Client: Which surface does this nanobody cover on its target, an NlpE-like protein from Algoriphagus?

Target: MKNSLLIAVIAVIFFSCEKIDEPEILGTYTYIPEGCDPEANPEFGCASTLTLSPDGVADILPSGDIIFRTTFKIRGEKIIVAKADEVIDQFVFRYIDNSTLKNERDGGLWVK

Starting nanobody: EVQLVESGGGLVQAGGSLRLSCVASGITSSFSIAAWYRQPPGNERDWVATIFGDNTKYADSVKGRFTVSRDNAKNTLYLQMNSLEPEDTATYYCWDQFTGIWGQGTLVTVSS

A model of the two together, with the target as the first chain:
């Protein structure tokens, strides 16, 4: 009986999963890649932004000054930003915490 | 589908030079903001150089030896590598910030 209780406790510890709570992740995330100096050329934005809004709305600025409106959905520990344009594929972010998303394609940290 | 294809890698002796190319397909205006990264064998991917607008930035380890440039008419990003050292041995990747896409890489081996 003690061994069964210990197994249950260990299983609970190992299955600690973070659930994404949609209201907690809303807001604007910024990514500044290495070598990006946003103030060096104000006409060329090298920072990226992602704004997650209510009702599954996403606004993504991959670079420069063109913002694309699309949608997002939560699948497990991922936030999937739908394809917004023919040359801009979907973005898949891994949830790190309510202030940090990791872009799966390049490992970049997008921070609120 | 948008693709980035690196080329120009190979075996070179220390002190030598190579020019890497990265050609984008399926994009009409890529490389406004772009970078080179490298992954030494058994190590994490390291940033090498970024170009954005008329600005360039370099990792300290390559500054003065490497030059990033682009040719918009050819939709091609370049990395000119001079005074190569054995520590420059890595797979080199190009990255386009607008699409978030990485190339498949080109191997550079610098022998002593």
């Amino acid at each position: 009986m003690k061994n069964s209780l210990l197994i249950a406790v260990i299983a609970v510890i190992f299955f600690s999963c973070e659930k994404i709570d949609e209201p907690e992740i809303l807001g604007t995330y910024t990514y500044i890649p290495e070598g990006c100096d946003p103030e060096a050329n104000p006409e060329f934005g090298c920072a990226s932004t992602l704004t997650l809004s209510p009702d599954g709305v996403a606004d993504i600025l991959p670079s420069g000054d063109i913002i694309f409106r699309t949608t997002f959905k939560i699948r497990g520990e991922k936030i999937i930003v739908a394809k917004a344009d023919e040359v801009i594929d979907q973005f898949v972010f891994r949830y790190i915490d309510n202030s940090t998303l990791k872009n799966e394609r390049d490992g970049g940290l997008w921070v609120k | 589908e948008v693709q980035l294809v690196e080329s120009g890698g190979g075996l070179v002796q220390a002190g030598g030079s190579l020019r890497l190319s990265c050609v984008a397909s399926g994009i009409t205006s890529s490389f406004s903001i772009a970078a080179w990264y490298r992954q030494p064998p058994g190590n994490e991917r390291d940033w090498v150089a970024t170009i954005f607008g008329d600005n360039t930035k370099y990792a300290d380890s390559v500054k003065g030896r490497f030059t990033v440039s682009r040719d918009n008419a050819k939709n091609t990003l370049y990395l000119q590598m001079n005074s190569l050292e054995p520590e420059d041995t890595a797979t080199y990747y190009c990255w386009d910030q607008f699409t978030g896409i990485w190339g498949q890489g080109t191997l550079v081996t610098v022998s002593s």

Consultant: Mostly loops, around target Pro33 to Cys46, Ser63, Val87 and Arg105. All structures and binding outcomes here are computed, not measured. Numbering is sequential along each chain. Mutated residues are the binder's, and their partners are the target's.

Client: What about leucine in place of Phe52, asparagine for Gly53, isoleucine for Phe98 and tryptophan for Thr99?

Consultant: In CDR2, Phe52 rests on Asp37, Ala40 and Cys46, while Gly53 grazes Asn41 and Phe44. In CDR3, Phe98 meets Phe68, Val87 and Ile88, and Thr99's backbone hydrogen-bonds to Arg105. The mutant underperforms in silico, without a reliable pose.

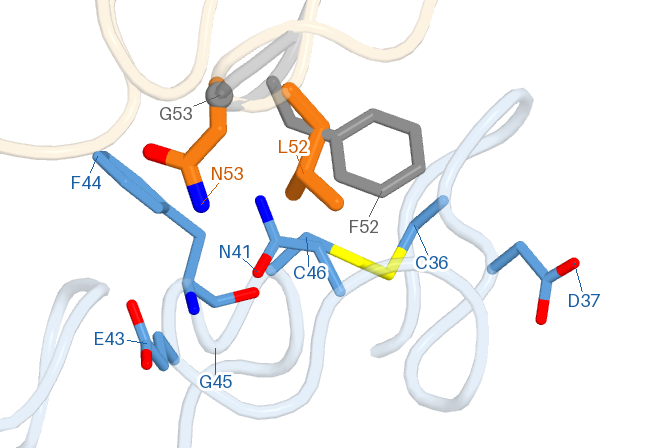
Leu52 and Asn53 overlaid near target Asp37 and Phe44, with old side chains gray, new ones orange and target residues blue. Throughout, dashed lines are the polar contacts of just the one model drawn; the description keeps to bonds found in a majority of the models.

Client: Asparagine in place of Phe52, with tyrosine for Gln97?

Consultant: CDR3's Gln97 hydrogen-bonds to Ser48 and the backbones of Cys46 and Pro62. Predicted affinity falls. No dependable pose emerges; tyrosine may be unable to reproduce the amide's bonds.

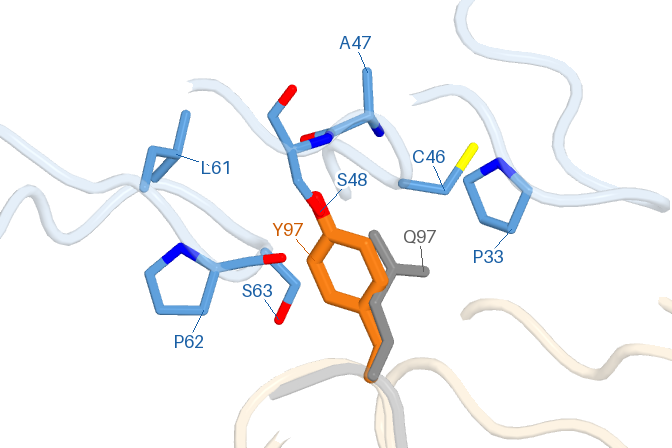
Tyr97 overlaid near target Cys46, Ser48 and Pro62.

Client: Glutamate in place of Gly53, and serine for Thr99?

Consultant: Neither original packs closely against the target. The predicted effect is negative, and the uncertain placement leaves the cause open.

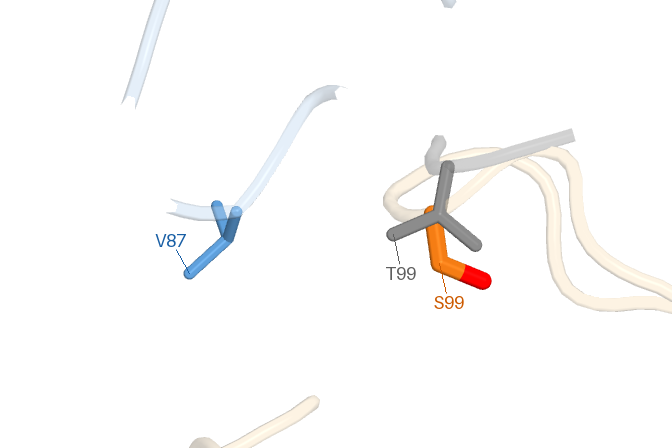
Ser99 overlaid near target Val87.

Client: Phenylalanine in place of Ile33, arginine for Asn55, valine for Thr99 and phenylalanine for Gly100?

Consultant: CDR1's Ile33 contacts Cys46 and Ser63. Asn55 skims Ala40 and Asn41, and Gly100 skims Arg105 and Asp106. The combination is predicted to destabilize the complex, leaving no trustworthy pose.

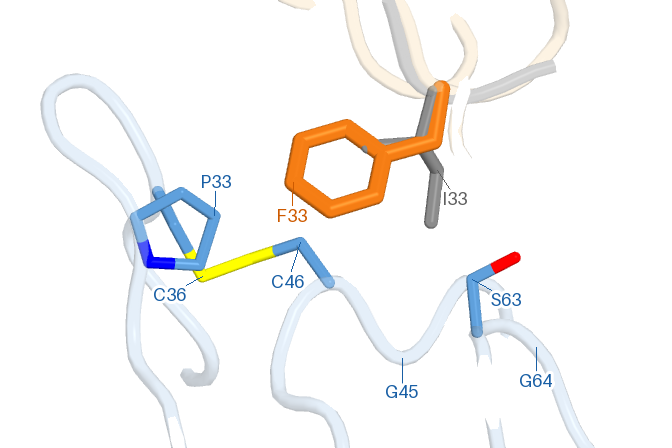
Phe33 overlaid near target Cys46 and Ser63.

Client: Phenylalanine in place of Ile33, with leucine for Phe98?

Consultant: Both originals make nonpolar contacts, on separate patches. The mutant is predicted to bind worse. Its placement is unclear, but leucine may cover the Phe68 patch less fully.

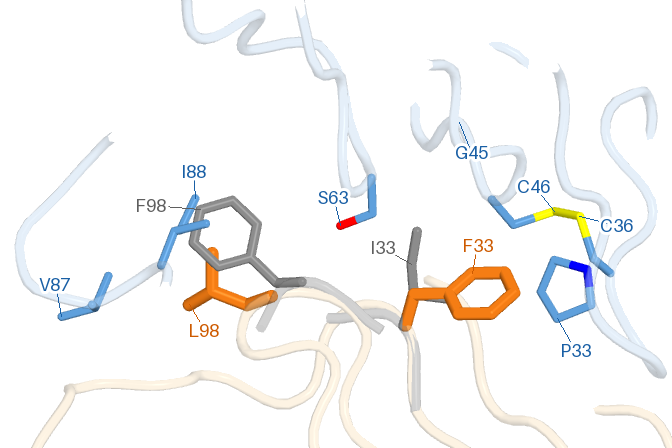
Phe33 and Leu98 overlaid near target Cys46 and Val87.

Client: Valine in place of Ile33, and aspartate for Thr99?

Consultant: Those positions face Cys46 and Arg105, respectively. Predicted affinity drops. No convincing pose appears, although aspartate might seem suited to a nearby arginine.

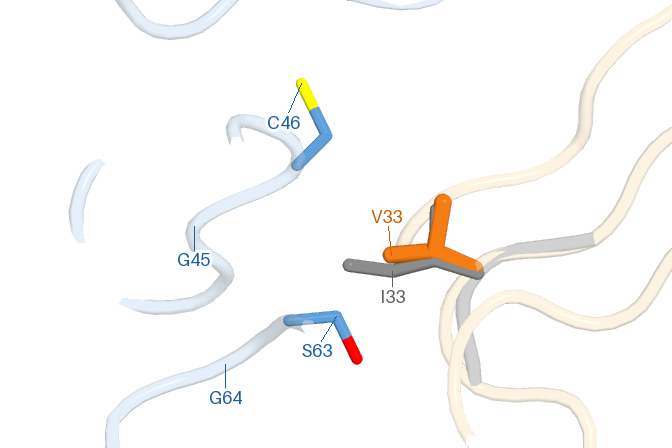
Val33 overlaid near target Cys46 and Ser63.

Client: Phenylalanine in place of Ser32, aspartate for Asn55, leucine for Phe98 and alanine for Gly100?

Consultant: Ser32 leans on Phe44, and Phe98 on its hydrophobic patch. This set underperforms in silico, with no pose firm enough to explain why.

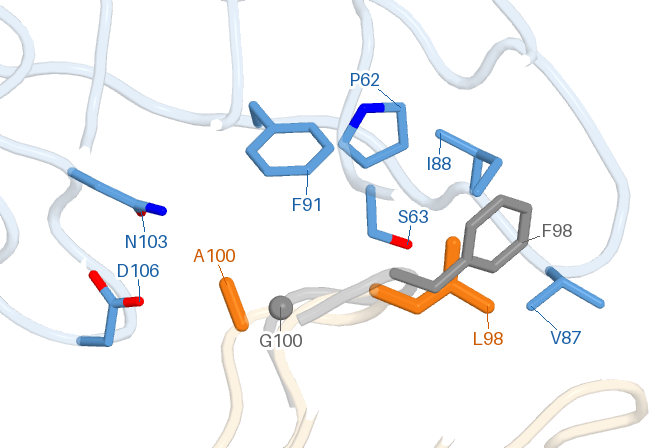
Leu98 and Ala100 near target Val87 and Phe91.

Client: Valine in place of Ile33, phenylalanine for Asp54, serine for Phe98 and alanine for Thr99?

Consultant: Asp54 only brushes Asn41, whereas Ile33 and Phe98 pack closely. The predicted effect is negative. The pose is unresolved, but shrinking both probably sacrifices nonpolar contact.

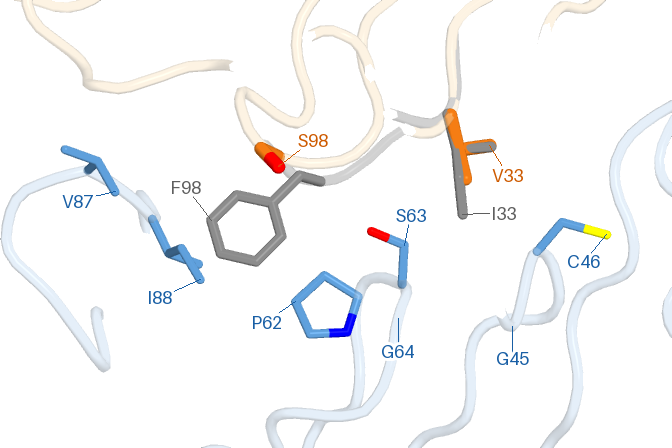
Val33 and Ser98 overlaid near target Cys46 and Ile88.

Client: Methionine in place of Phe52, phenylalanine for Gly53, isoleucine for Asn55 and leucine for Ile101?

Consultant: The first three face the loop around Asn41, and Ile101 lies against Arg105. Binding is predicted to worsen, and the unsettled pose singles out no mutation.

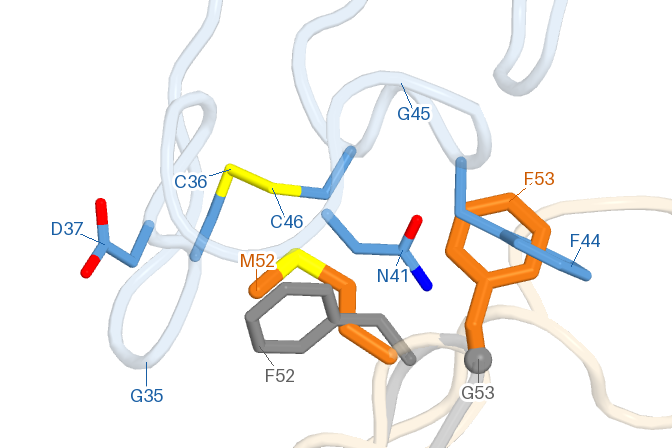
Met52 and Phe53 overlaid near target Asn41 and Phe44.

Client: Phenylalanine in place of Ile33, with glycine for Phe52?

Consultant: Both originals touch Cys46. Predicted affinity is about unchanged, so the starting sequence remains the working design. Gly52 merely grazes Phe44, while Phe33 spreads over Pro33, Cys36, Phe44 and Cys46, perhaps compensating for the missing ring.

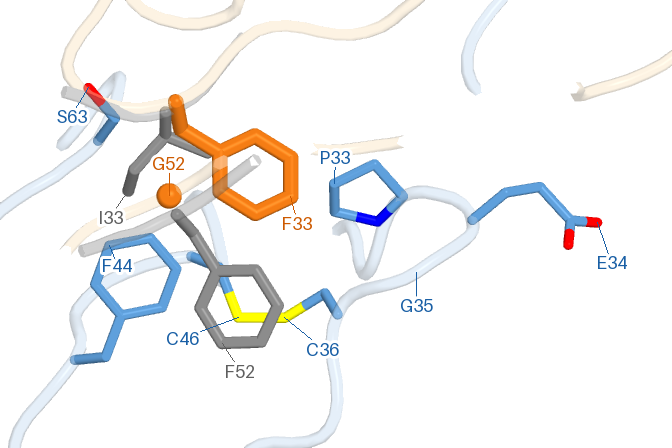
Phe33 and Gly52 near target Cys36, Phe44 and Cys46.

Client: Leucine in place of Ile33, with tyrosine for Phe52?

Consultant: This is the same pair around Cys46. The mutant far outperforms the start in silico and becomes the working design. Leu33 adds Pro33, Tyr52 meets Cys36, Phe44 and Cys46, and binder Ile27 gains Glu86, Ile88 and Asp89. Broader packing probably outweighs the two hydrogen bonds Gln97 loses, though neither mutation is tested alone.

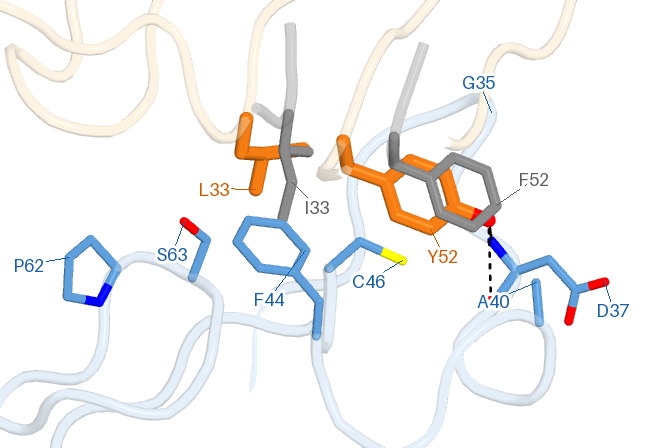
Tyr52 and Leu33 near target Phe44, Cys46 and Ser63.

Client: Phenylalanine in place of Thr50, leucine for Tyr52, isoleucine for Gly53 and tyrosine for Phe98?

Consultant: Thr50 hydrogen-bonds to Glu34's backbone, and Phe98 now also reaches Pro62 and Asp89. Predicted affinity falls sharply. No credible pose remains; phenylalanine cannot supply threonine's hydroxyl, which may contribute.

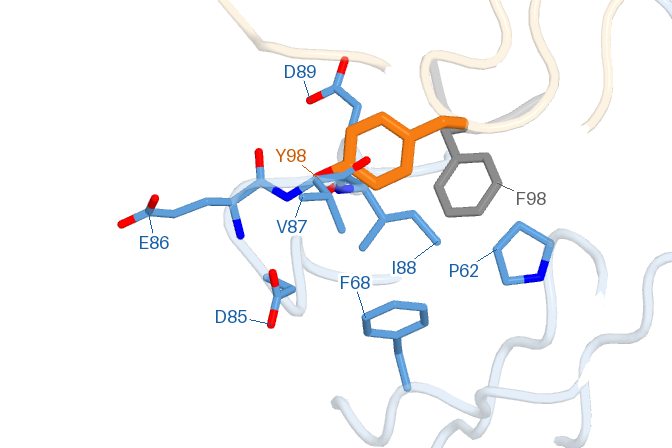
Tyr98 overlaid near target Phe68 and Ile88.

Client: Methionine in place of Thr28, lysine for Tyr52, asparagine for Gln97 and threonine for Gly100?

Consultant: Thr28 brushes Glu86 and Val87, Gly100 brushes Phe91, Tyr52 covers Cys46 and Gln97 bonds to Ser48. The mutant is predicted to bind much worse. The pose is doubtful, but lysine may suit that nonpolar patch poorly, and asparagine may fall short.

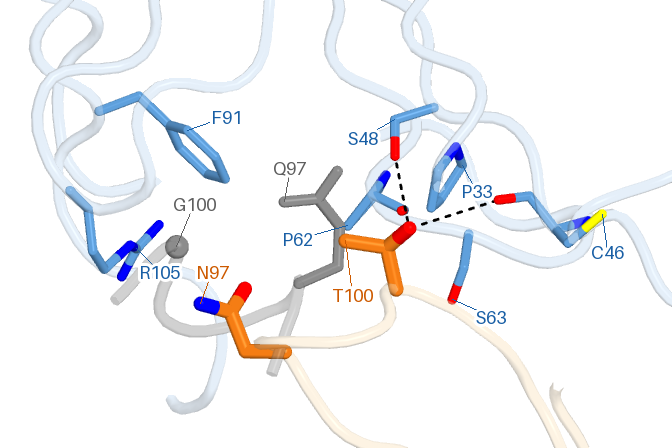
Asn97 and Thr100 near target Ser48 and Phe91.

Client: Arginine in place of Ser32, with phenylalanine for Leu33?

Consultant: Ser32 touches Phe44, and Leu33 touches Pro33, Cys46 and Ser63. The predicted effect is strongly negative. Arg32 keeps Phe44, while Phe33 trades Ser63 for Gly35 and Cys36. Binder Ile27 loses Ile88 and Asp89, and binder Trp47 its bond to Glu34, suggesting a poorer overall fit.

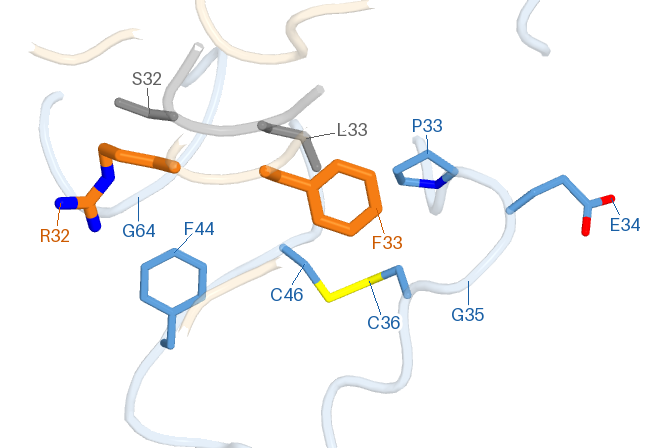
Phe33 and Arg32 near target Cys36 and Phe44.

Client: Isoleucine in place of Thr28, tyrosine for Leu33, serine for Thr99 and tryptophan for Gly100?

Consultant: Apart from Leu33, these make only glancing contacts, Gly100 with Phe91, Asn103, Arg105 and Asp106. The mutant is predicted to stabilize the complex and becomes the working design. The pose shifts, and Trp100 nestles against Tyr31, Ser48, Pro62, Phe91 and Trp110, hydrogen-bonding to Asp106 and, through its backbone, Arg105. Tyr33 lines Gly45, Cys46, Ser63 and Gly64, and Gln97 regains its lost bonds. Ile28 and Ser99 touch little. Filling the aromatic pocket plausibly helps, but no mutation is isolated.

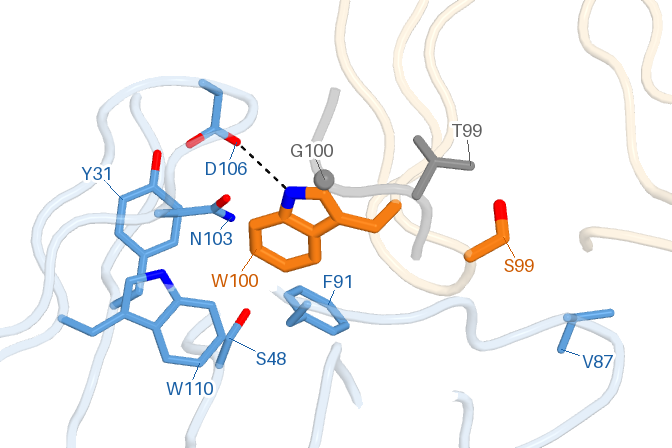
Trp100 and Ser99 near target Tyr31, Val87, Phe91 and Trp110.

Client: Phenylalanine in place of Tyr33, with leucine for Phe98?

Consultant: Tyr33 holds the contacts just described, and Phe98 sits on Phe68 and Val87. Predicted affinity plunges. The binder shifts, Phe33 only grazes Ser63, and Leu98 exchanges Phe68 for Pro62. Either the missing hydroxyl or the missing ring could be responsible.

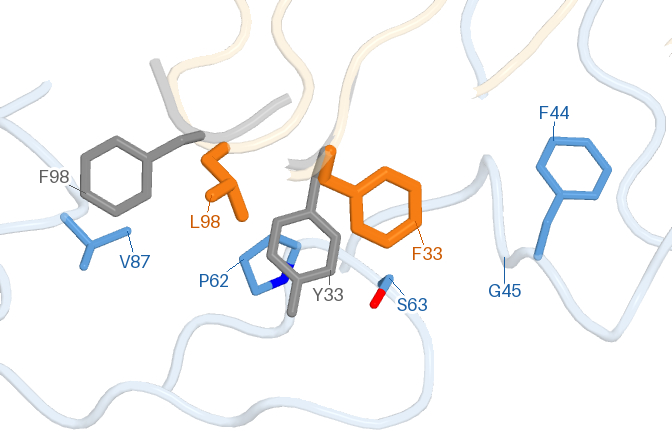
Phe33 and Leu98 near target Ser63 and Val87, with the old binder overlaid on the new pose.

Client: Glycine in place of Thr50, alanine for Gly53, lysine for Asn55 and arginine for Lys57?

Consultant: Thr50 bonds to Glu34 and, like Lys57, touches Gly35; the others skim Phe44. The mutant underperforms in silico. Gly50 and Ala53 make no lasting contact, and Lys55 and Arg57 only faint ones, so the hold around Glu34 probably loosens.

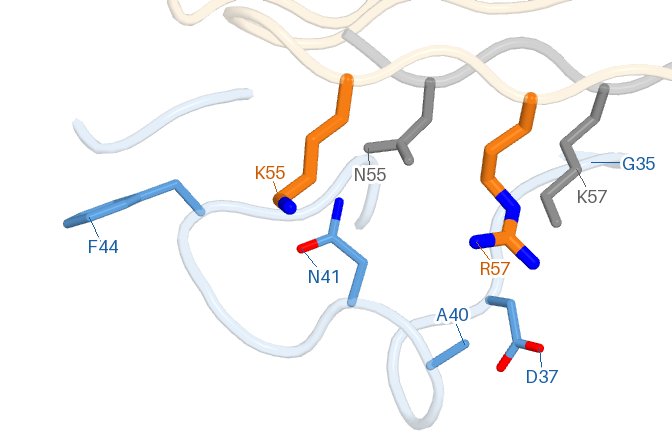
Arg57 and Lys55 near target Gly35, Asp37 and Asn41.

Client: Aspartate in place of Ser32, with isoleucine for Thr56?

Consultant: Neither has a steady partner in the working design. The mutant is predicted to bind better and is carried forward. The new residues also lack partners, so their contacts don't explain it. Elsewhere, binder Arg45 gains a bond to Asp106's backbone, and binder Trp102 settles against Arg105 and Asp106.

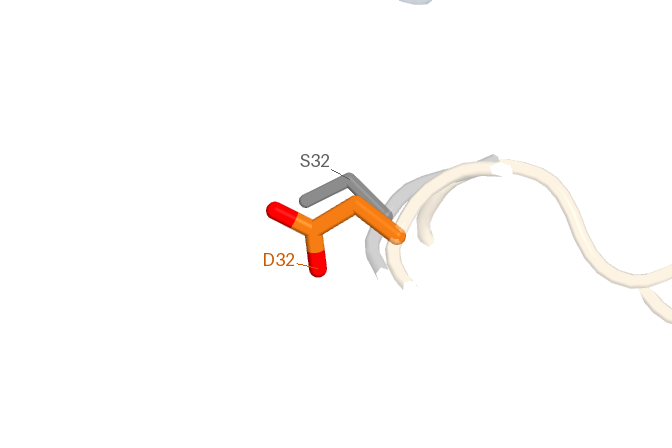
Asp32, with no target residue close enough to draw.

Client: Which design is best overall, and what does this target want?

Consultant: That last mutant, which far outperforms the start in silico and has a confidently modelled interface. It carries Ile28, Asp32, Tyr33, Tyr52, Ile56, Ser99 and Trp100.

Final nanobody: EVQLVESGGGLVQAGGSLRLSCVASGIISSFDYAAWYRQPPGNERDWVATIYGDNIKYADSVKGRFTVSRDNAKNTLYLQMNSLEPEDTATYYCWDQFSWIWGQGTLVTVSS

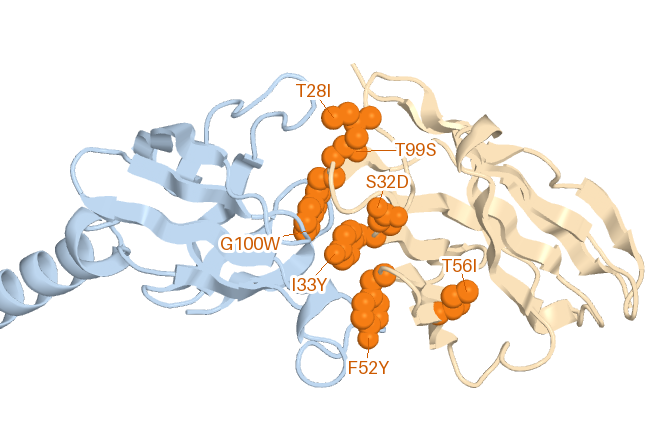
The final complex, with the target pale blue, the binder pale orange and changed side chains as orange spheres.

Consultant: The predictions favor tyrosines at binder positions 33 and 52 around target Cys46, phenylalanine at 98 on Phe68, Val87 and Ile88, and tryptophan at 100 among Tyr31, Phe91 and Trp110. They also favor keeping polar anchors: Gln97 for Ser48 and nearby backbone, and Thr50 for Glu34's backbone.

They disfavor replacing Phe98, Gln97 or Thr50, and every mutant altering Gly53 also fares worse. Phenylalanine at 33 at best breaks even, when paired with Gly52. Because all mutations come in groups, these preferences remain inferences.